# Antibody substitutions at the edge of an arsenate reductase

The surface this antibody covered on an alphaproteobacterial arsenate reductase brought together one face of a helix, a few neighboring strands, a short loop and the start of the chain. It mixed hydrophobic side chains with glutamines and charges of both signs.

Target sequence: MEYSLIYYPKCSTCVKGLALLHEHGMKPQLINYMTEGLSETQIAQIGRMIGSVRAIIREKTAIEKGVELDQSDDALIAAIVSDLSLLQRPILIKVDEAIVGRPIEAMLALK

Starting antibody Fv: VH: EVQLVQSGAEVKKPGESLKISCKGSGYDFTSHLIGWVRQMPGKGLEWMGIINPSFSSTRYSPSFQGQVTISADKSISTAYLQWSSLKASDTAMYYCARTDFYYLAMDFWGQGTLVTVSS VL: DIQMTQSPSSLSASVGDRVTITCRASQSIRSDLNWYQQKPGKAPKLLIYAASNLESGVPSRFSGSGSGTDFTLTISSLQPEDFATYYCQQYYSETLTFGQGTKVEVK

Folding the sequences together gives this model.
């Protein structure tokens, strides 16, 4: 309830990140975004909380798929909504704050 | 026009449960946070906690942690404040307020829900 | 938690007076402070955000100033509708806290 974690169980960084959070007594609600989906509003909020939509894109995946990274925030959000594999993970959310777990220790700043 | 409409006044006995509501309209409910504020009779404002309805992520004042539950149902644009076991000291006015992400400024408030707990 | 202390706790004033209310934080909060007005039997109303920014629809006789630990709300010429209780609220920390309030009463 206090935390939500944008999570993909086949991502090793997500698995290691969740284990690290548990070690520190943090118990996030897991959002398996690849199966549950995320709305355009949710993605826009994550970008706003982090301060950059570019920061929540998996750059290598975007390049592989021909997605231009120099687009407007709205265009990048729309691209992520259309293809959730573009979304960087894990992402830890605490109400009005969010942080990308790369490295996973960065998420401990929200404790 | 932005509005937050709260459920009606409650008269309860100690030990009873209670869930009060706050329904938002006139804006995208998930675009803002919802905060809860207590005001005991003749006293000032106390921040209780806050929820992000998009993710159901909550943060509580230490004074209220474990004492109340804040929740939301974004499908009906409604936030909730809930007690599992009321005490006489819970007698107060309870406000919900729309809260922005940048300044945590409470720019629109509900009309308040008066909760009276007495034996 | 960051304690917010308002001064005075109450004051009496006449229409037309310049009214000054102070809010002191127990530690530096930069400019992370909002001001609210509450009339009896009514919900609070946001006046000023981020120490000095006037909320839309709030009369220009209201102004806010300060940074760090000391903040001031000023009403340049008090109007009949300004008799109310005023609260500051910090958002620097994860735990939001209000000042105890300052009641502005008719003299």
């Amino acid at each position: 309830m206090e935390y939500s974690l944008i999570y993909y169980p086949k991502c090793s960084t997500c698995v290691k990140g969740l284990a690290l959070l548990h070690e520190h007594g943090m118990k996030p609600q897991l959002i398996n975004y690849m199966t549950e989906g995320l709305s355009e509003t949710q993605i826009a909020q994550i970008g706003r909380m982090i301060g950059s939509v570019r920061a929540i894109i998996r750059e290598k995946t975007a390049i592989e798929k021909g997605v231009e990274l120099d687009q407007s925030d709205d265009a990048l959000i729309a691209a992520i909504v259309s293809d959730l594999s573009l979304l960087q993970r894990p992402i830890l959310i605490k109400v009005d704050e969010a942080i990308v777990g790369r490295p996973i220790e960065a998420m401990l700043a929200l404790k | 026009e932005v509005q937050l409409v709260q459920s009606g006044a409650e008269v309860k006995k100690p030990g009873e449960s209670l869930k009060i509501s706050c329904k938002g309209s006139g804006y995208d409910f998930t675009s803002h946070l919802i905060g809860w504020v207590r005001q005991m009779p003749g006293k000032g404002l106390e921040w209780m906690g806050i929820i992000n309805p998009s993710f159901s992520s909550t943060r509580y004042s230490p004074s209220f942690q474990g004492q109340v539950t804040i929740s939301a149902d974004k499908s009906i644009s409604t936030a909730y404040l809930q007690w599992s076991s009321l005490k006489a000291s819970d007698t107060a006015m309870y406000y919900c307020a729309r809260t922005d992400f940048y300044y945590l400024a409470m720019d629109f408030w509900g009309q308040g829900t008066l909760v009276t707990v007495s034996s | 938690d960051i304690q917010m202390t308002q001064s005075p706790s109450s004051l009496s004033a006449s229409v037309g007076d310049r009214v000054t209310i102070t809010c002191r934080a127990s530690q530096s909060i930069r400019s992370d402070l909002n001001w609210y007005q509450q009339k009896p039997g009514k919900a609070p109303k946001l006046l000023i955000y981020a120490a000095s920014n006037l909320e839309s629809g709030v009369p220009s006789r209201f102004s806010g100033s300060g940074s760090g630990t000391d903040f001031t709300l000023t009403i340049s010429s008090l109007q009949p509708e300004d008799f109310a209780t005023y609260y500051c609220q910090q958002y620097y920390s994860e735990t939001l806290t209000f000042g105890q309030g300052t009641k502005v009463e008719v003299k």

All structures and binding changes described here were computed, and none was measured. Antibody residues carry H: for the heavy chain or L: for the light chain and are numbered sequentially along each, while target residues have no prefix. Each round altered the current lead, the best design up to that point.

## Round 1: H:S31E and H:N52D

Predicted affinity with H:S31E and H:N52D fell sharply. In CDR-H2, H:N52 had hydrogen-bonded to Q45 and the backbone of V95, whereas aspartate only rested against V95. CDR-H1 position H:31 made little contact before or after. Losing asparagine's hydrogen-bond donor was a plausible cause, though the paired substitutions could not be separated.

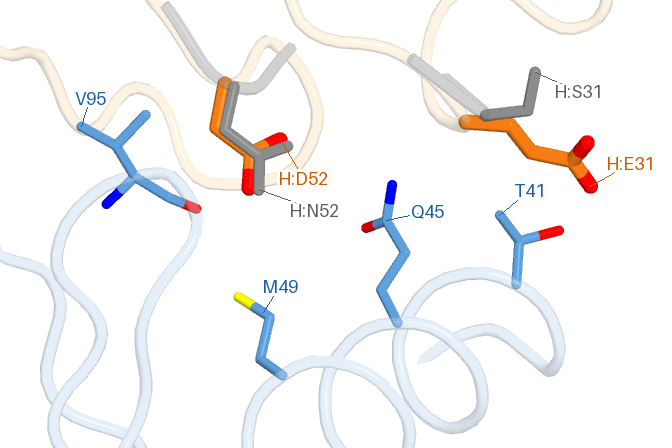
H:N52D and H:S31E near T41, Q45 and V95, with old side chains in gray, new ones in orange and target residues in blue. Dashes in these pictures mark polar contacts in a single prediction; the text counts only contacts that most of the models share.

## Round 2: H:F55H

In the model, H:F55H appeared to leave the antibody much worse at binding. The CDR-H2 phenylalanine had nestled against I31, Q42, I46 and I93, with its backbone hydrogen-bonded to S4. The histidine variant could not be placed reliably. Its smaller, more polar ring probably suited this largely hydrophobic patch poorly.

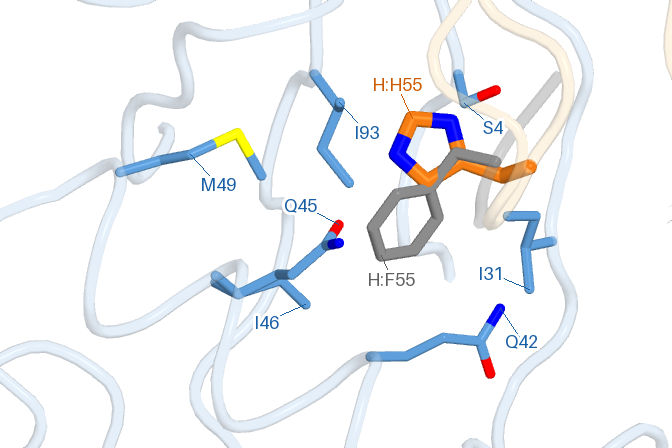
H:F55H, laid onto the earlier design's pose, with I31, Q42, I46 and I93.

## Round 3: H:F101S

With H:F101S, the antibody was predicted to fall far behind the current lead. This CDR-H3 ring had lain across Q45, M49 and D96, but serine only grazed D96. The backbone hydrogen bond from H:T30 to Q45 also disappeared. A small polar side chain seemed unable to cover the space between helix and loop.

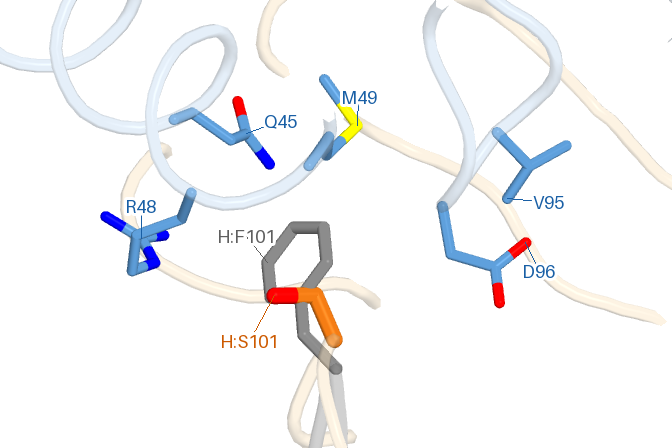
H:F101S beside Q45, M49 and D96.

## Round 4: H:F55V

Computed affinity dropped steeply with H:F55V, and the model found no dependable binding arrangement. Valine is hydrophobic but probably too short to reach I31, I46 and I93 as the ring had. Together with histidine, it suggested that this position needed both bulk and nonpolar character.

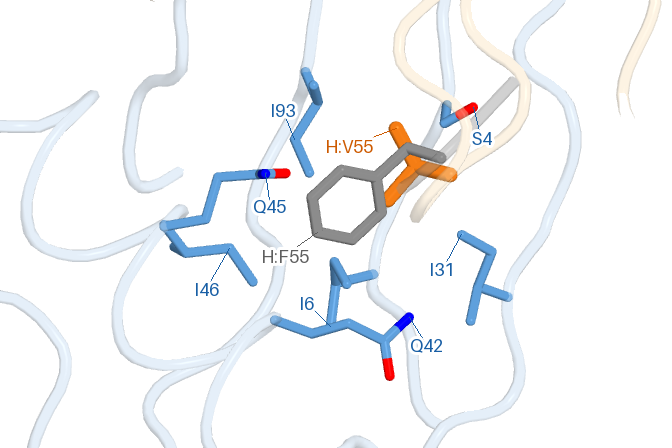
H:F55V with I31, Q42, I46 and I93.

## Round 5: H:N52E and H:F55V

H:N52E with H:F55V also left the modelled antibody a far poorer binder, again with uncertain placement. Glutamate lacks the amide that had linked H:N52 to Q45 and V95. However, H:F55V alone had already caused a large loss, so this round said little about glutamate.

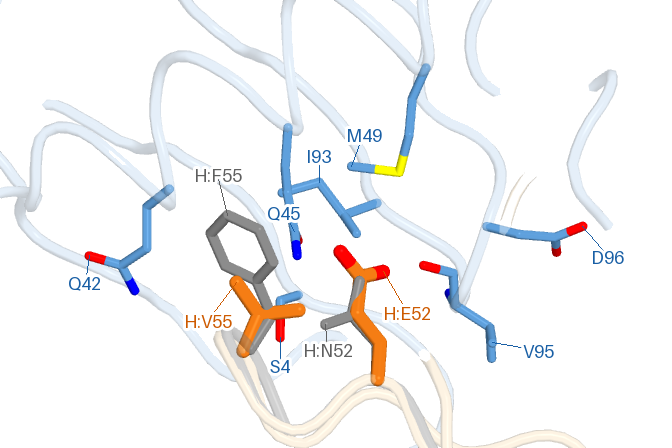
H:F55V and H:N52E, laid onto the earlier design's pose, with Q42, Q45, I93 and V95.

## Round 6: H:I50V and H:S57R

The variant carrying H:I50V and H:S57R was predicted to bind far less well than the current lead. Both original CDR-H2 residues had leaned on V95, and H:S57 had also hydrogen-bonded to the backbones of E2 and V95. No trustworthy complex emerged. Shortening one side chain, or crowding a long charged one against V95, could have been responsible.

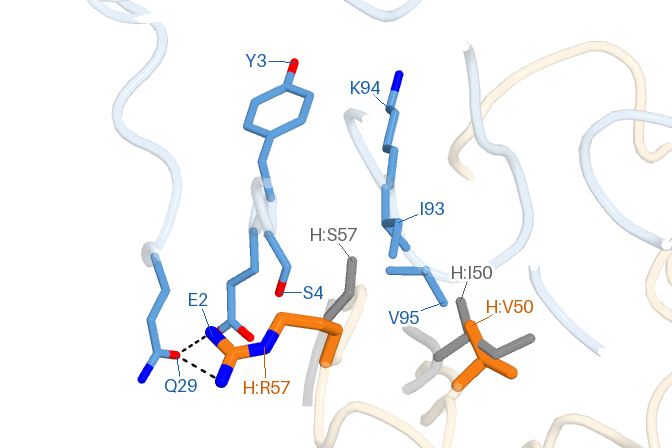
H:S57R and H:I50V near E2, I93 and V95.

## Round 7: H:S56I

Predicted affinity was essentially unaltered by H:S56I. The CDR-H2 serine had only brushed M1 and Q29, and isoleucine did the same while also skimming S4. Neighboring H:T58 gained a hydrogen bond to the M1 backbone, but the added bulk apparently found little to bury. The starting design remained the current lead.

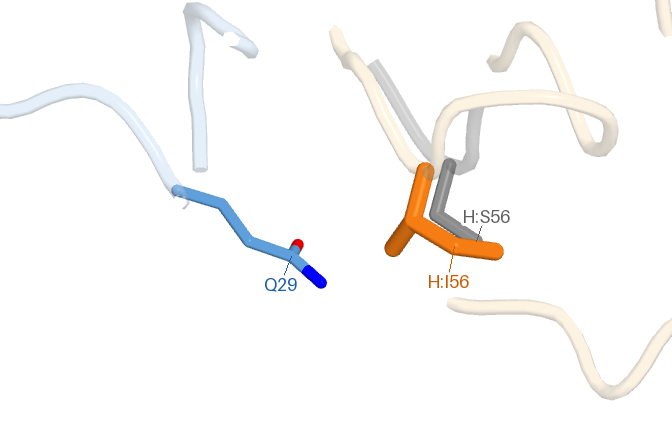
H:S56I beside Q29.

## Round 8: L:E94R

In the model, L:E94R made the antibody a better binder, and it was carried forward. The CDR-L3 glutamate had formed a salt bridge with K94 while sitting near the like-charged E97. Arginine reversed this, pairing with E97 and lying near K94. H:T58 again gained its bond to the M1 backbone.

Exchanging one salt bridge for another did not fully explain the gain. A positive charge may simply have suited a region that also held the acidic D96.

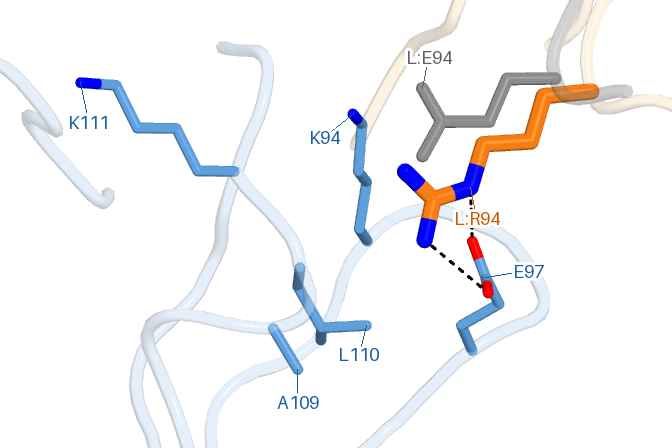
L:E94R with K94, E97 and K111.

## Round 9: H:L33Y

H:L33Y put predicted binding far below that of the new lead. The CDR-H1 leucine had touched V95. Tyrosine kept that contact, reached D96 and hydrogen-bonded to R48, while L:R94 gained a salt bridge to D96.

Elsewhere, H:F101 lost its hold on M49 and D96, and H:D28 lost a hydrogen bond to T41. The larger ring may have displaced its neighbors, costing more than its own contacts were worth.

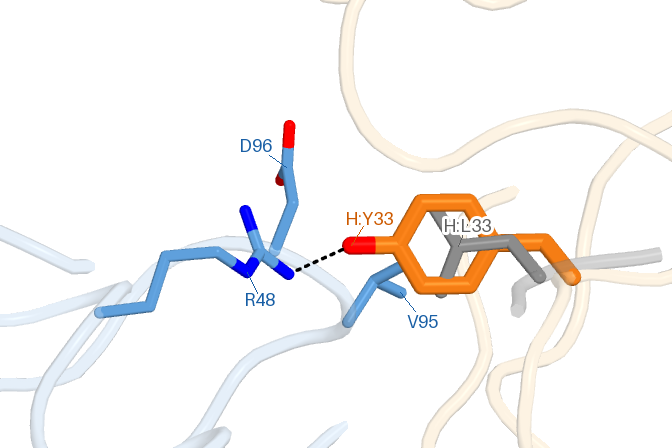
H:L33Y with R48, V95 and D96.

## Round 10: H:S57L

Predicted affinity improved with H:S57L, which joined the current lead. Serine had touched V95 and hydrogen-bonded to its backbone. Leucine gave up that bond but spread across M1, E2, Y3, S4, I93 and V95. This broader packing apparently outweighed the losses, which also included the H:L33 contact with V95 and hydrogen bonds from H:F55 to S4 and H:T58 to M1.

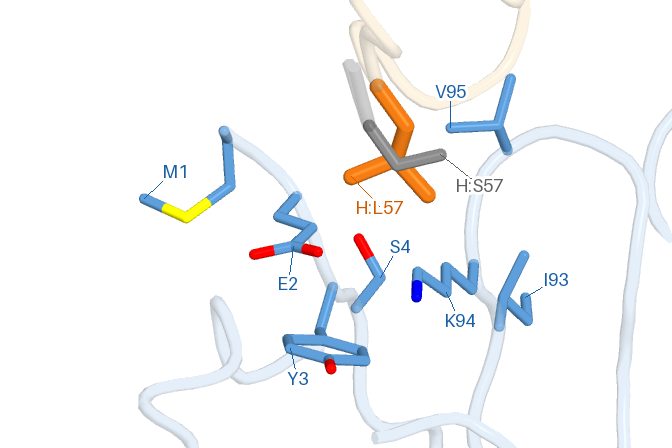
H:S57L among M1, E2, Y3, S4, I93 and V95.

## Round 11: H:L57F

H:L57F appeared to weaken modelled binding severely, leaving the antibody's position unresolved. Leucine had fitted between the target's first residues, I93 and V95, where a rigid, wider ring may not have had room. A size limit would also fit the arginine in round 6, although that came with a second substitution.

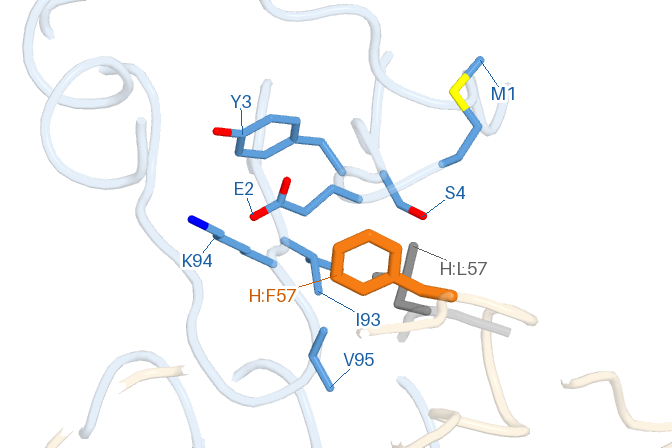
H:L57F among M1, Y3, S4, I93 and V95.

## Round 12: H:S54A and H:F101I

With H:S54A and H:F101I, the antibody was predicted to outperform the current lead, and both were kept. In CDR-H2, alanine retained the backbone hydrogen bond to Q42 but lost serine's bond to Q45. Isoleucine covered Q45, R48, M49 and D96, as phenylalanine had in the preceding lead. Meanwhile, R48 lost its contact with H:Y102 and formed a salt bridge with H:D100.

Neither substitution could take sole credit. Set beside round 3, the result suggested that H:101 needed hydrophobic bulk but not necessarily a ring.

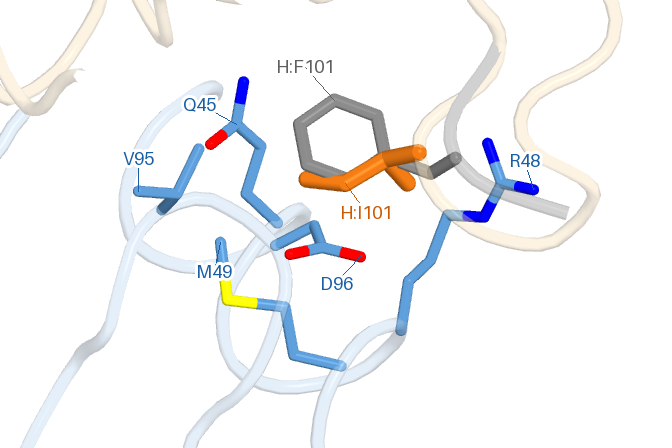
H:F101I with Q45, R48, M49 and D96.

## Round 13: H:D28N

Computed affinity stayed about level with H:D28N, which was not adopted. Aspartate and asparagine both hydrogen-bonded to T41 from CDR-H1, so the contact did not seem to require a negative charge.

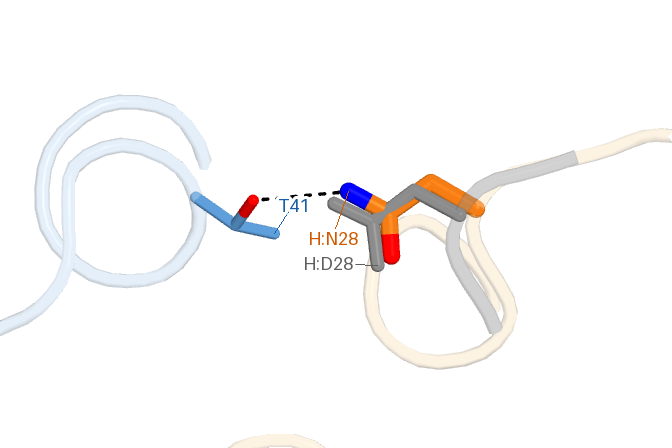
H:D28N beside T41.

## Round 14: H:S31A

In the model, H:S31A left binding no better or worse, and serine stayed. It had made only glancing contact with T41 and Q45. Alanine did likewise and also grazed R48, while H:I101 lost its packing against that residue. The serine hydroxyl appeared dispensable.

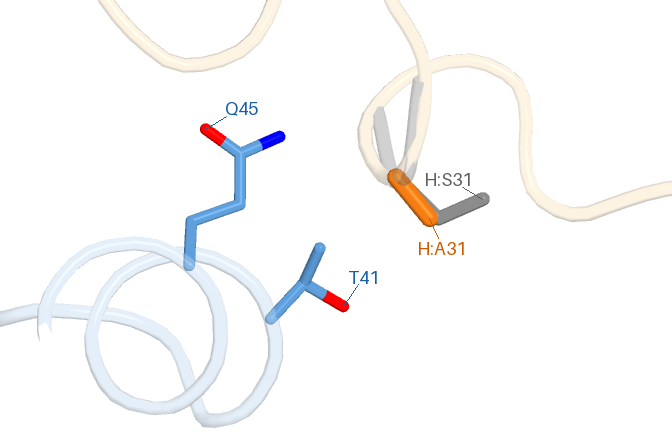
H:S31A near T41 and Q45.

## Round 15: H:D100E

The H:D100E variant was predicted to perform like the current lead, which went unchanged. Both acidic side chains formed a salt bridge from CDR-H3 to R48. The long, flexible arginine could presumably accommodate either length.

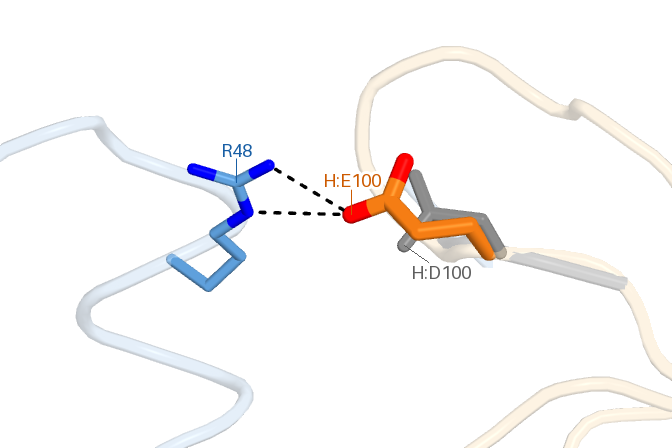
H:D100E beside R48.

## Round 16: H:N52S and L:R94N

Predicted affinity declined with H:N52S and L:R94N, and neither was kept. Serine lost asparagine's hydrogen bonds to Q45 and V95. L:R94 had paired with E97, lain along K94 and hydrogen-bonded to the K111 backbone, whereas asparagine scarcely reached K94 and E97. Either shortening could have caused the decline, which new contacts from H:S31 to Q45 and H:L33 to V95 did not offset.

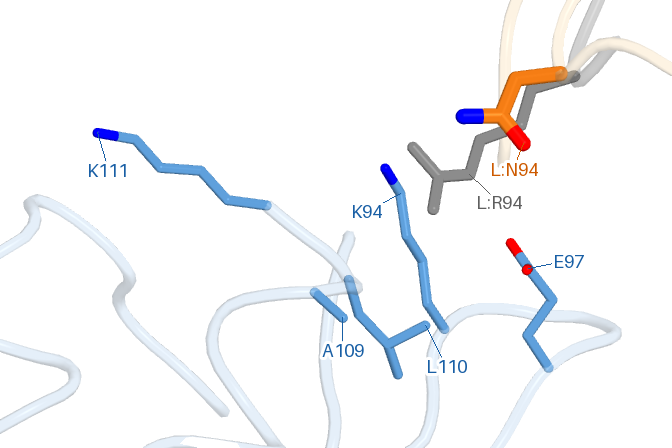
L:R94N with K94, E97 and K111.

## The resulting design

The best design overall came from round 12 and carried H:S54A, H:S57L, H:F101I and L:E94R. It was predicted to bind far better than the starting antibody, with a confidently modelled interface.

Its sequence: VH: EVQLVQSGAEVKKPGESLKISCKGSGYDFTSHLIGWVRQMPGKGLEWMGIINPAFSLTRYSPSFQGQVTISADKSISTAYLQWSSLKASDTAMYYCARTDIYYLAMDFWGQGTLVTVSS VL: DIQMTQSPSSLSASVGDRVTITCRASQSIRSDLNWYQQKPGKAPKLLIYAASNLESGVPSRFSGSGSGTDFTLTISSLQPEDFATYYCQQYYSRTLTFGQGTKVEVK

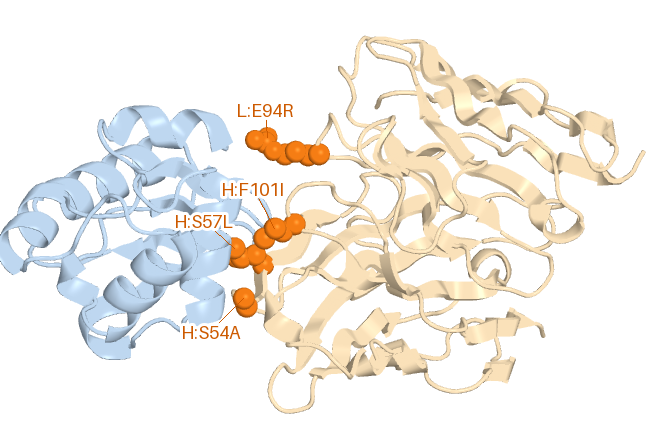
The whole final complex, with the target in pale blue, the antibody in pale orange and side chains that differ from the start as orange spheres.

## What this target wants from a binder

The predictions favored well-fitted hydrophobic side chains at three positions: phenylalanine at H:55 against I31, I46 and I93, leucine at H:57 between the start of the target chain and V95, and isoleucine or phenylalanine at H:101 over Q45 and M49.

Around these, they favored arginine at L:94 facing E97. Asparagine at H:52, bridging Q45 and V95, looked worth keeping, although it was never changed alone. Either acid at H:100 could pair with R48, and H:R59 paired with D96 but went untested. The peripheral positions H:28, H:31 and H:56 tolerated the single substitutions tried.

The predictions argued against smaller or more polar residues at H:55, serine at H:101, and aromatic rings at H:33 or H:57. Added bulk was favored where it appeared to fill available space, and disfavored where it seemed to crowd the interface.